The target is bacterial dihydrolipoyl dehydrogenase.

Target sequence: MGLTEAQAQEKGLEVQVGKFPFTALGKAQVLAETAGFVKIVGDGKSGQILGVHIIGPRATDLIAVGGLAVELKASMEQLAETIFAHPTISEAVKEAAEDFLGRAIHLPQRKG

Starting minibinder: SRRRRFYKYVGKFRRLERRIYRLFKARNYRKIYKVYRKINRLSEKRRKSNPKLWNKVLEYLMQ

Structure prediction before any mutation:
Amino acid sequence: MGLTEAQAQEKGLEVQVGKFPFTALGKAQVLAETAGFVKIVGDGKSGQILGVHIIGPRATDLIAVGGLAVELKASMEQLAETIFAHPTISEAVKEAAEDFLGRAIHLPQRKG
Amino acid sequence: SRRRRFYKYVGKFRRLERRIYRLFKARNYRKIYKVYRKINRLSEKRRKSNPKLWNKVLEYLMQ
């Protein structure tokens, strides 16, 4: 929902992304529904949410949060500070926002 | 065949992603949710039939 990373870059914005794979989410592991990810595209200067992209469990239910965040021009901080029920699949949206802000501690380590 | 299947899965998702963007600009949310339901069905089908390949596709798409 909203802009992709490429589309935001085409607009000349300073683009930043937050990512969270469902494999890293405890509730998804309990449900054995771990295929997919949340990716959030934001303005690197303001932290405004520009787009939210989801593949995975309950994506049709979760994308409404992303759609509202884009329509309201919410900040990544506001999304990251939003209270999500624990444990839930919706926490993946919060975790992707935390990744954008440099605060993710449960993501798989990237290989260099 | 495995390489061809990889490109087929990536290409299908990229086309659906472009469709979501066009529908979002048009504010056609009803059709956007239909596309997400299709993505969910395809994701489950591919995960069940070839989980190792599908995980590689997902890693690629997340980048």

Every structure and effect described here is a model's prediction, and none has been tested in the lab.

Problem: What does F24→W do in the binder's first helix?

Solution: Predicted affinity increases, and this mutant becomes the working design. Tryptophan sits against the same target residues as phenylalanine: M1, G2 and V70. Its larger ring probably covers this mostly nonpolar patch more fully.

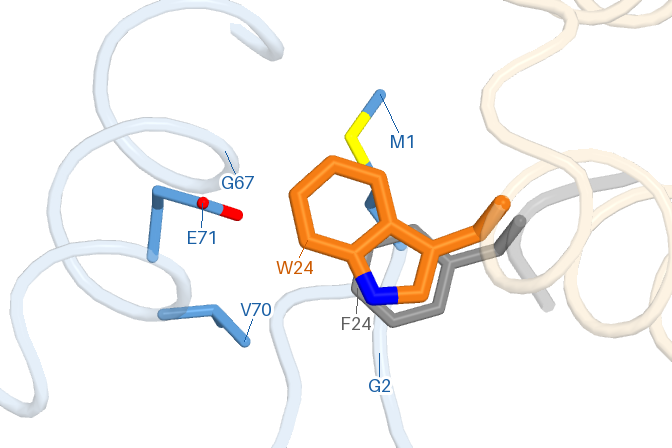
F24→W near target M1, G2 and V70, with the old side chain gray, the new one orange and target residues blue. These views use one predicted model apiece and draw its polar contacts as dashes; a bond that most other predictions lack is treated as absent in the text.

Problem: How does R47→Q fare in the second helix?

Solution: It ranks better and is kept. Arginine only grazes target A35, whereas glutamine rests against it. A shorter, neutral side chain may fit this loop more easily.

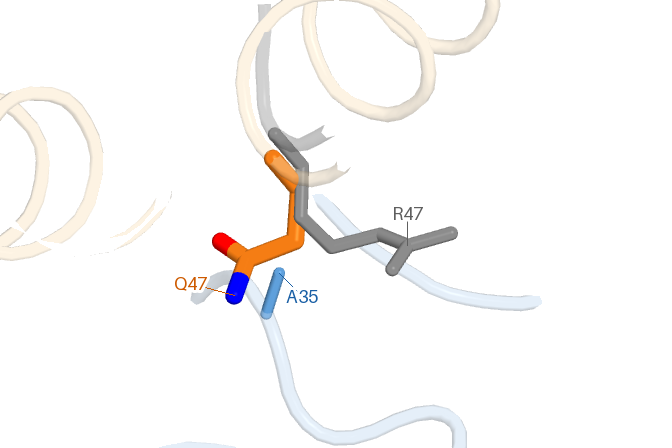
R47→Q beside target A35.

Problem: What happens with R2→Y, E17→L and N40→D together?

Solution: This mutant is far less likely to bind, by the model, and is dropped. Binder position 2 stays clear of the target, and L17 loses the glutamate's contact with target T4. D40 gains a hydrogen bond to target T60, which asparagine only brushes. The lost contact may matter, but the three effects cannot be separated.

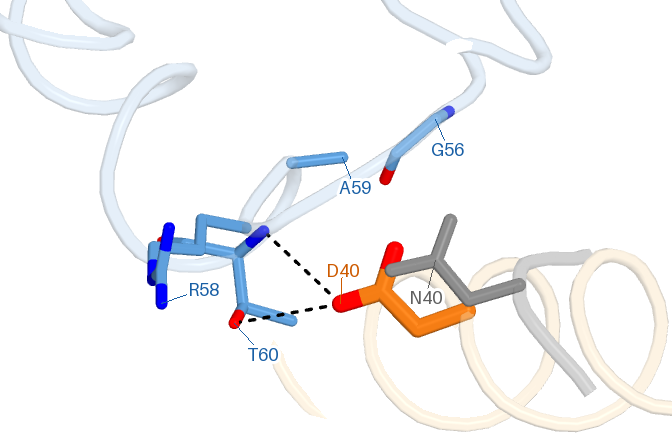
N40→D with target G56, R58, A59 and T60.

Problem: What about Y21→F, I32→M and Q47→M?

Solution: The trio is predicted to be harmful, so the working design stands. F21 keeps the tyrosine's contacts with target L3 and Q7 and adds G2. The new methionines keep their predecessors' target partners, M1 for position 32 and A35 for position 47. These contacts do not explain the decline.

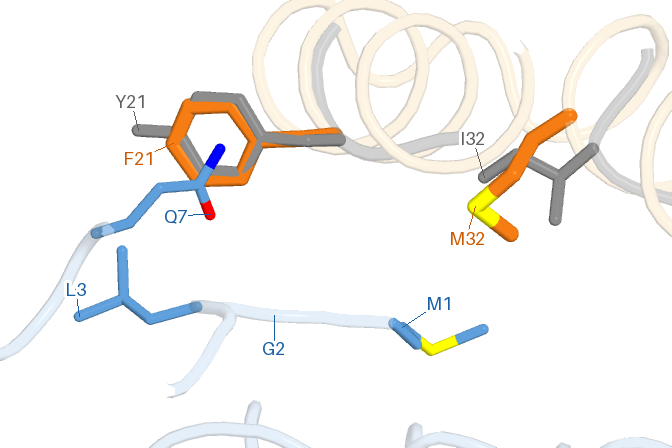
Y21→F and I32→M near target M1, G2, L3 and Q7.

Problem: How does the binder respond to Y21→A, N40→D and L58→S?

Solution: The combination is predicted to stabilize the complex, and all three mutations carry forward. A21 gives up the tyrosine's packing and only skims target T4 and Q7. D40 lies against target R58 and hydrogen-bonds to T60 and the backbone of A59 and T60, a natural role for a carboxylate. In the third helix, S58 trades leucine's contacts with target F37 and I55 for a hydrogen bond to the G36 backbone, while still touching A35.

The new polar contacts plausibly outweigh the lost packing. No single mutation can take the credit, though, and N40→D also appears in a mutant that ranks far worse.

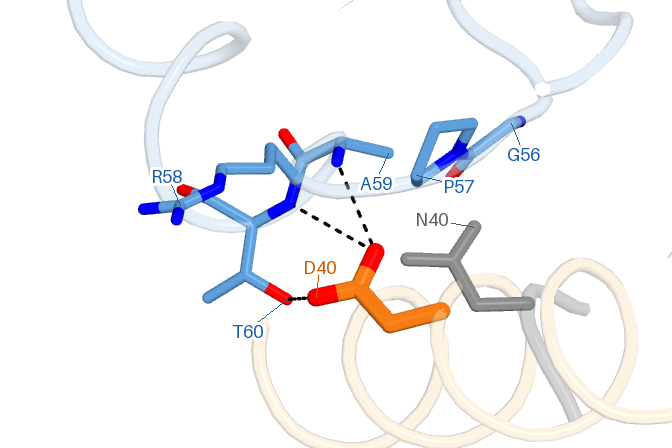
N40→D beside target G56 through T60.

Problem: What does a long, charged side chain do in A21→K?

Solution: Predicted affinity decreases, and alanine stays. Lysine reaches target Q7, but binder Y29 loses contact with target M1, and binder W54 loses a hydrogen bond to target T34. The local gain may come at the expense of the wider fit.

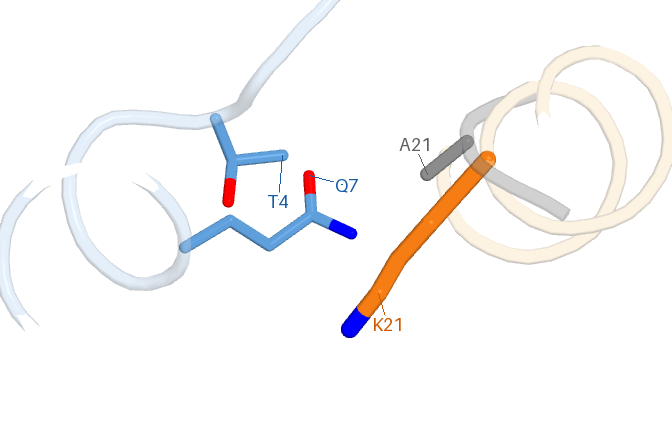
A21→K near target T4 and Q7.

Problem: What is the effect of W24→S, Y33→W and I39→Q?

Solution: The mutant ranks worse and is set aside. S24 still touches target M1 and hydrogen-bonds to the G2 backbone, but lets go of V70. W33 only grazes target T60 and I63, where tyrosine packs against M1 and I63. Q39 keeps contact with target I55 and bonds to the I54 backbone. The added hydrogen bonds may not repay the lost nonpolar packing.

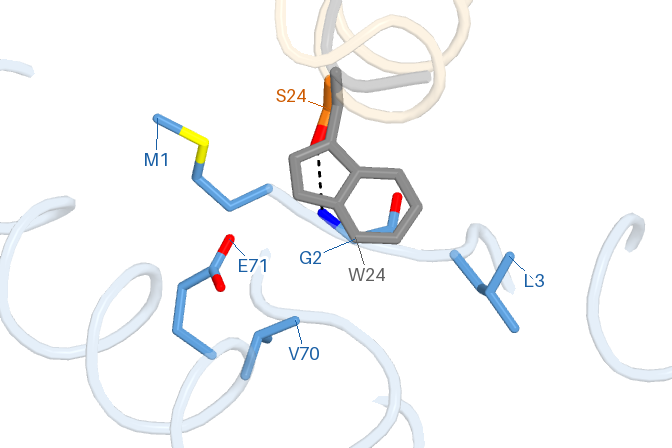
W24→S with target M1, G2, L3 and V70.

Problem: Where do A21→S, W54→F and L61→V lead?

Solution: They are predicted to destabilize the complex greatly, and none is kept. S21 hydrogen-bonds to target Q7, and V61 adds target I55 to leucine's contact with F37. Phenylalanine, however, lacks tryptophan's ring NH. F54 still touches target A35, but loses the hydrogen bonds to T34 and the A35 backbone, along with the I55 contact. Binder E17 and I39 also leave target I55. W54→F is a reasonable suspect, though it is not tested alone.

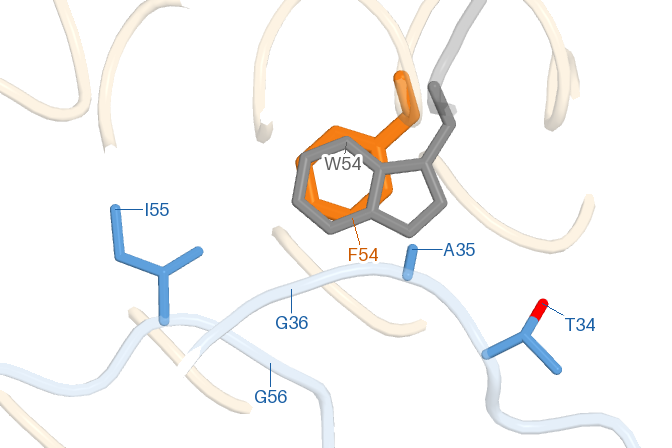
W54→F near target T34, A35 and I55.

Problem: How do A21→M, K25→R and R27→Y play out?

Solution: Predicted affinity falls sharply, leaving the working design unchanged. Beforehand, binder A21 and K25 only brush target Q7, and R27 has no lasting partner. The model cannot place the mutant reliably, so there are no new contacts to explain the fall.

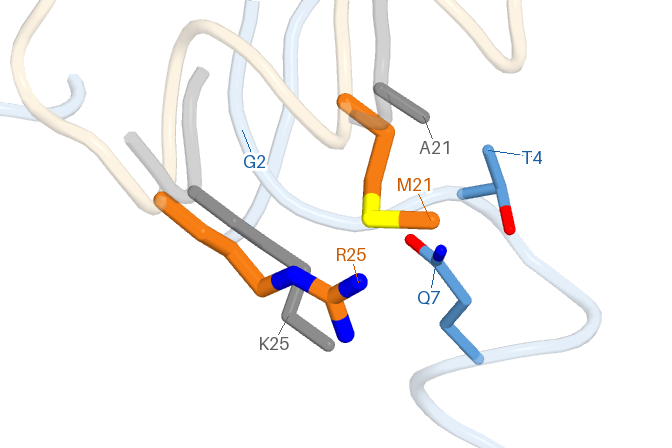
A21→M and K25→R near target G2, T4 and Q7.

Problem: What follows from Y36→I, Q47→Y and M62→Y?

Solution: Binding becomes far less likely, by the model, and the mutant is discarded. Its position on the target is uncertain, but all three original residues are well engaged: Y36 with target A59, T60 and I63, Q47 with target T34 and A35, and M62 with target K19, P21 and F37. Reshaping all three probably disturbs too much of the interface.

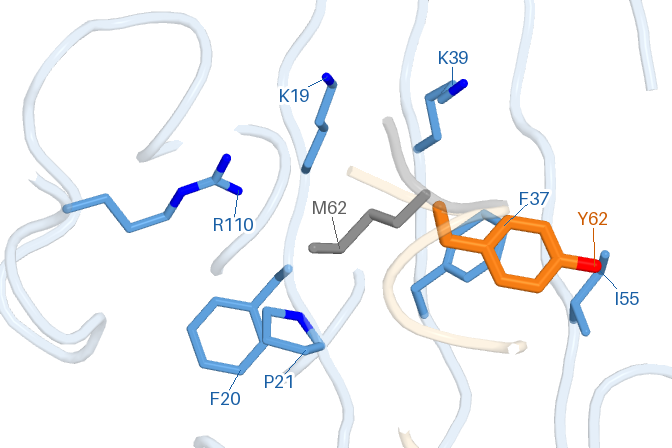
M62→Y, with the mutant laid onto the earlier design's pose, near target K19, P21 and F37.

Problem: What does reversing a charge with E17→R do?

Solution: It is predicted to be harmful, so glutamate remains. E17 packs against target I55, while arginine makes only glancing contact with I55 and F37. The longer side chain seems to settle less well here.

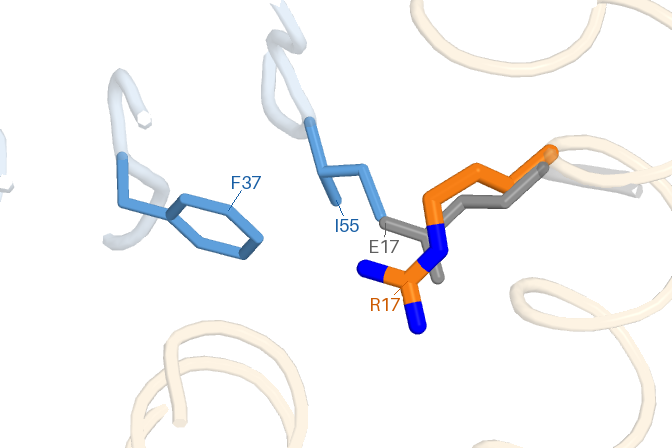
E17→R near target F37 and I55.

Problem: How does R27→F fare in the loop after the binder's first helix?

Solution: It ranks worse and is not adopted. Neither residue holds a steady target contact, but neighboring binder Y29 slips off target M1. The cost may be indirect, perhaps through the loop's shape.

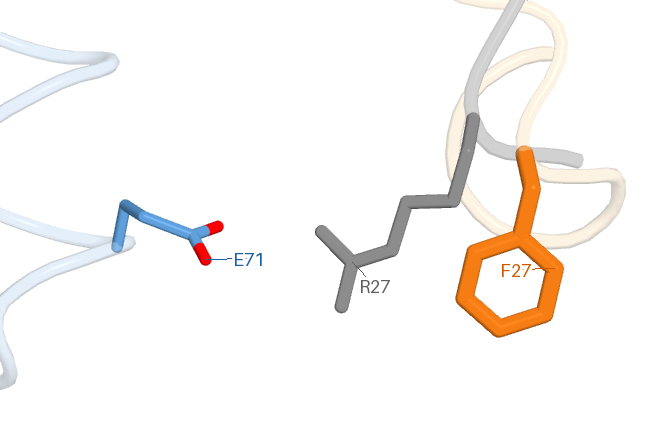
R27→F with target E71.

Problem: What do E17→D, D40→W and S58→A do together?

Solution: They are predicted to destabilize the complex severely and are dropped. No dependable binding arrangement emerges. Tryptophan cannot reproduce D40's carboxylate bonds around target T60, alanine lacks the hydroxyl S58 can offer the target G36 backbone, and aspartate shortens position 17's reach toward target I55. Any of these could contribute.

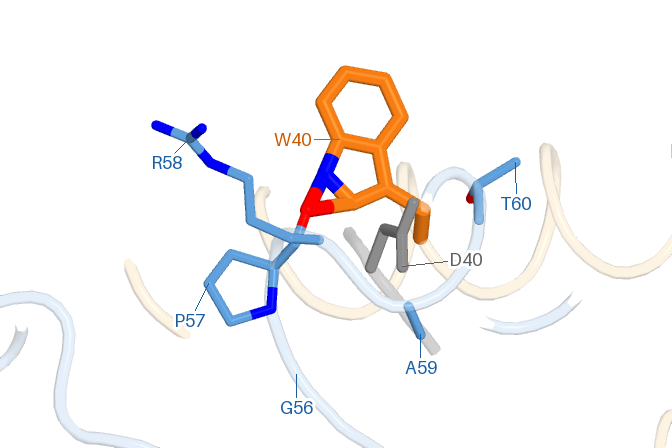
D40→W beside target G56 through T60.

Problem: What comes of swapping isomers with I32→L?

Solution: Predicted affinity decreases, so isoleucine stays. Both touch target M1, but with leucine, binder Y29, I39 and W54 lose contacts with target M1, I55 and T34, respectively. Branching may influence how the whole binder sits.

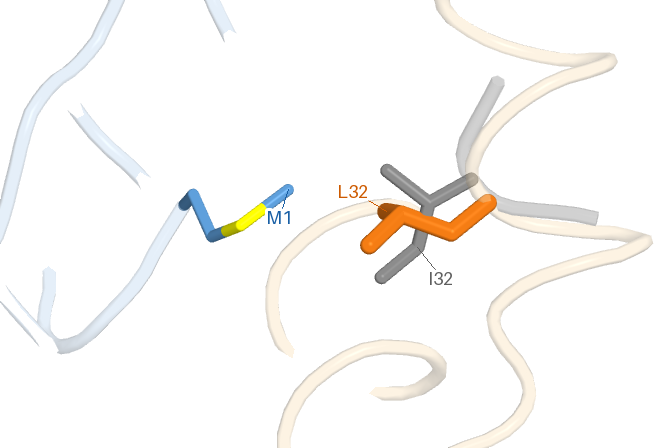
I32→L beside target M1.

Problem: What does an aromatic ring do in E17→Y?

Solution: The mutant ranks far worse and is left behind. Tyrosine keeps the target I55 contact and adds hydrogen bonds to the I54 and I55 backbone. Meanwhile, binder Y29 leaves target M1, Y36 stops packing on target T60, and S43 loses its bond to the target G56 backbone. Accommodating the ring may pull other contacts out of place.

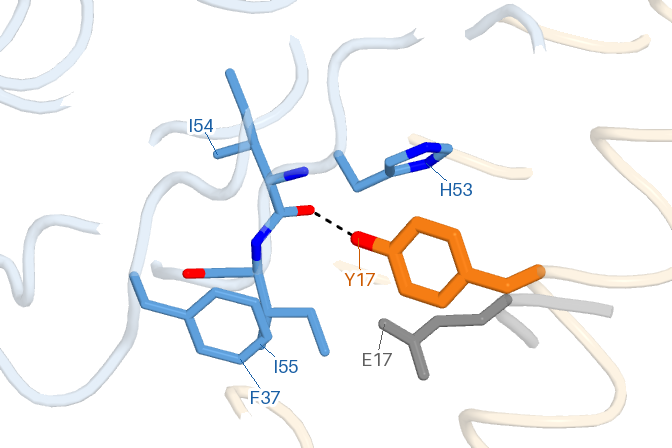
E17→Y near target F37, H53, I54 and I55.

Problem: What happens when A21→G removes a side chain?

Solution: The model finds binding less likely, and alanine is retained. Glycine makes a backbone hydrogen bond to target Q7, where alanine has only light contact. That does not explain the drop, but glycine's flexibility may weaken the binder's helix.

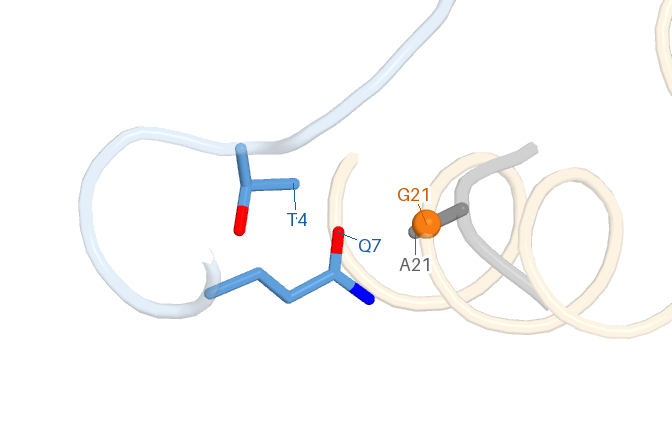
A21→G near target T4 and Q7.

Problem: How does E44→R affect the second helix's fit?

Solution: It is predicted to be helpful and joins the working design. Glutamate has no steady partner, whereas arginine packs against target P57. That contact may outweigh both the nearby positive charge of target R58 and the contacts lost between binder Y36 and D40 and the target's A59–T60 segment.

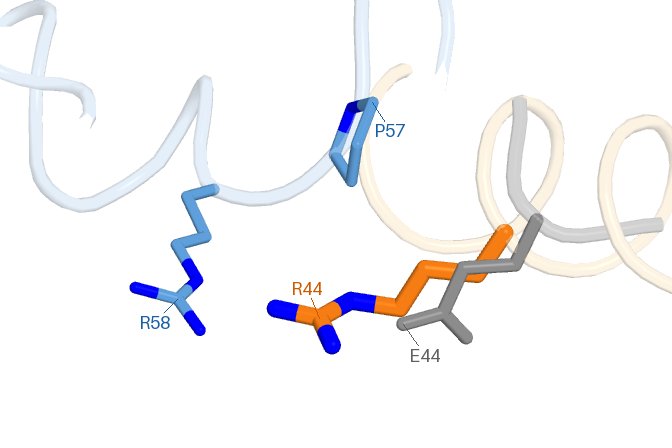
E44→R beside target P57 and R58.

Problem: What does Y29→K do at the start of the second helix?

Solution: Predicted affinity increases, and the mutation is kept. Tyrosine's packing against target M1 gives way to a salt bridge with target E71. Binder A21, Y36 and D40 also gain contacts with target Q7, I54 and the T60 backbone, respectively. Pairing opposite charges probably helps seat this end of the binder.

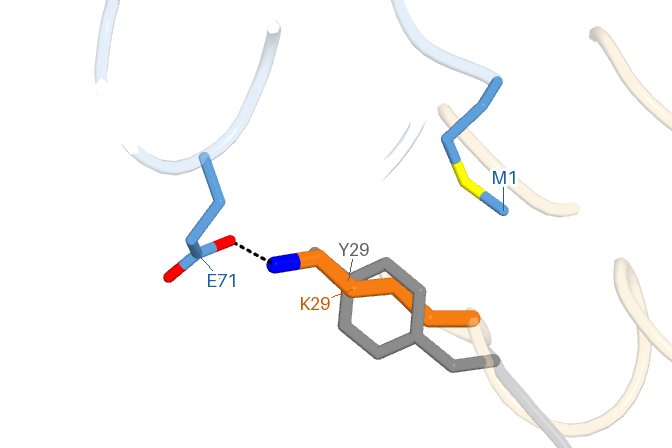
Y29→K with target M1 and E71.

This last mutant is the best overall, ranking far better than the start with a confidently predicted interface. It carries Y21→A, F24→W, Y29→K, N40→D, E44→R, R47→Q and L58→S.

Final sequence: SRRRRFYKYVGKFRRLERRIARLWKARNKRKIYKVYRKIDRLSRKRQKSNPKLWNKVSEYLMQ

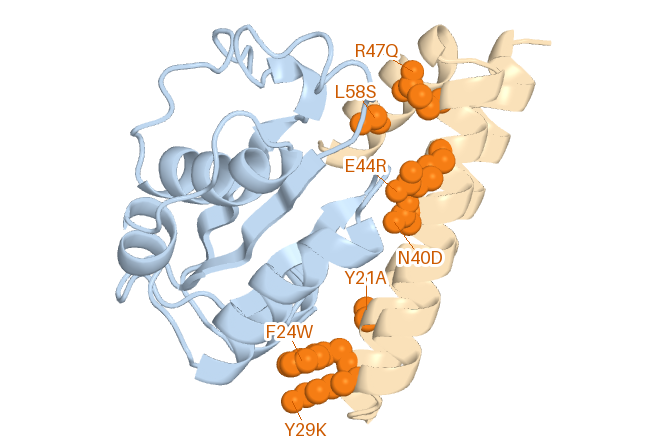
The final complex, with the target pale blue, the binder pale orange and side chains that differ from the start as orange spheres.

The predictions favor a binder that covers this target's nonpolar patches while hydrogen-bonding to its loops. Around target M1, V70 and I63, that means a large aromatic at binder position 24, supported by I32, Y33 and Y36. Binder F13, E17, I39 and W54 gather around target I55, while L61 and M62 cover target F37.

Along the target's G56–T60 stretch, the favored design offers a carboxylate at position 40, serine at 43 and arginine at 44. The target's T34–G36 loop is met by binder Q47, W54 and S58, all able to donate hydrogen bonds. Target E71 suits a lysine at position 29. Support is clearest for W24, K29, R44 and Q47, each introduced alone.

The predictions argue against replacing binder E17 with arginine or tyrosine, A21 with lysine or glycine, R27 with phenylalanine, or I32 with leucine. They also favor judging the whole interface, since a mutation can gain a contact locally while several others come loose.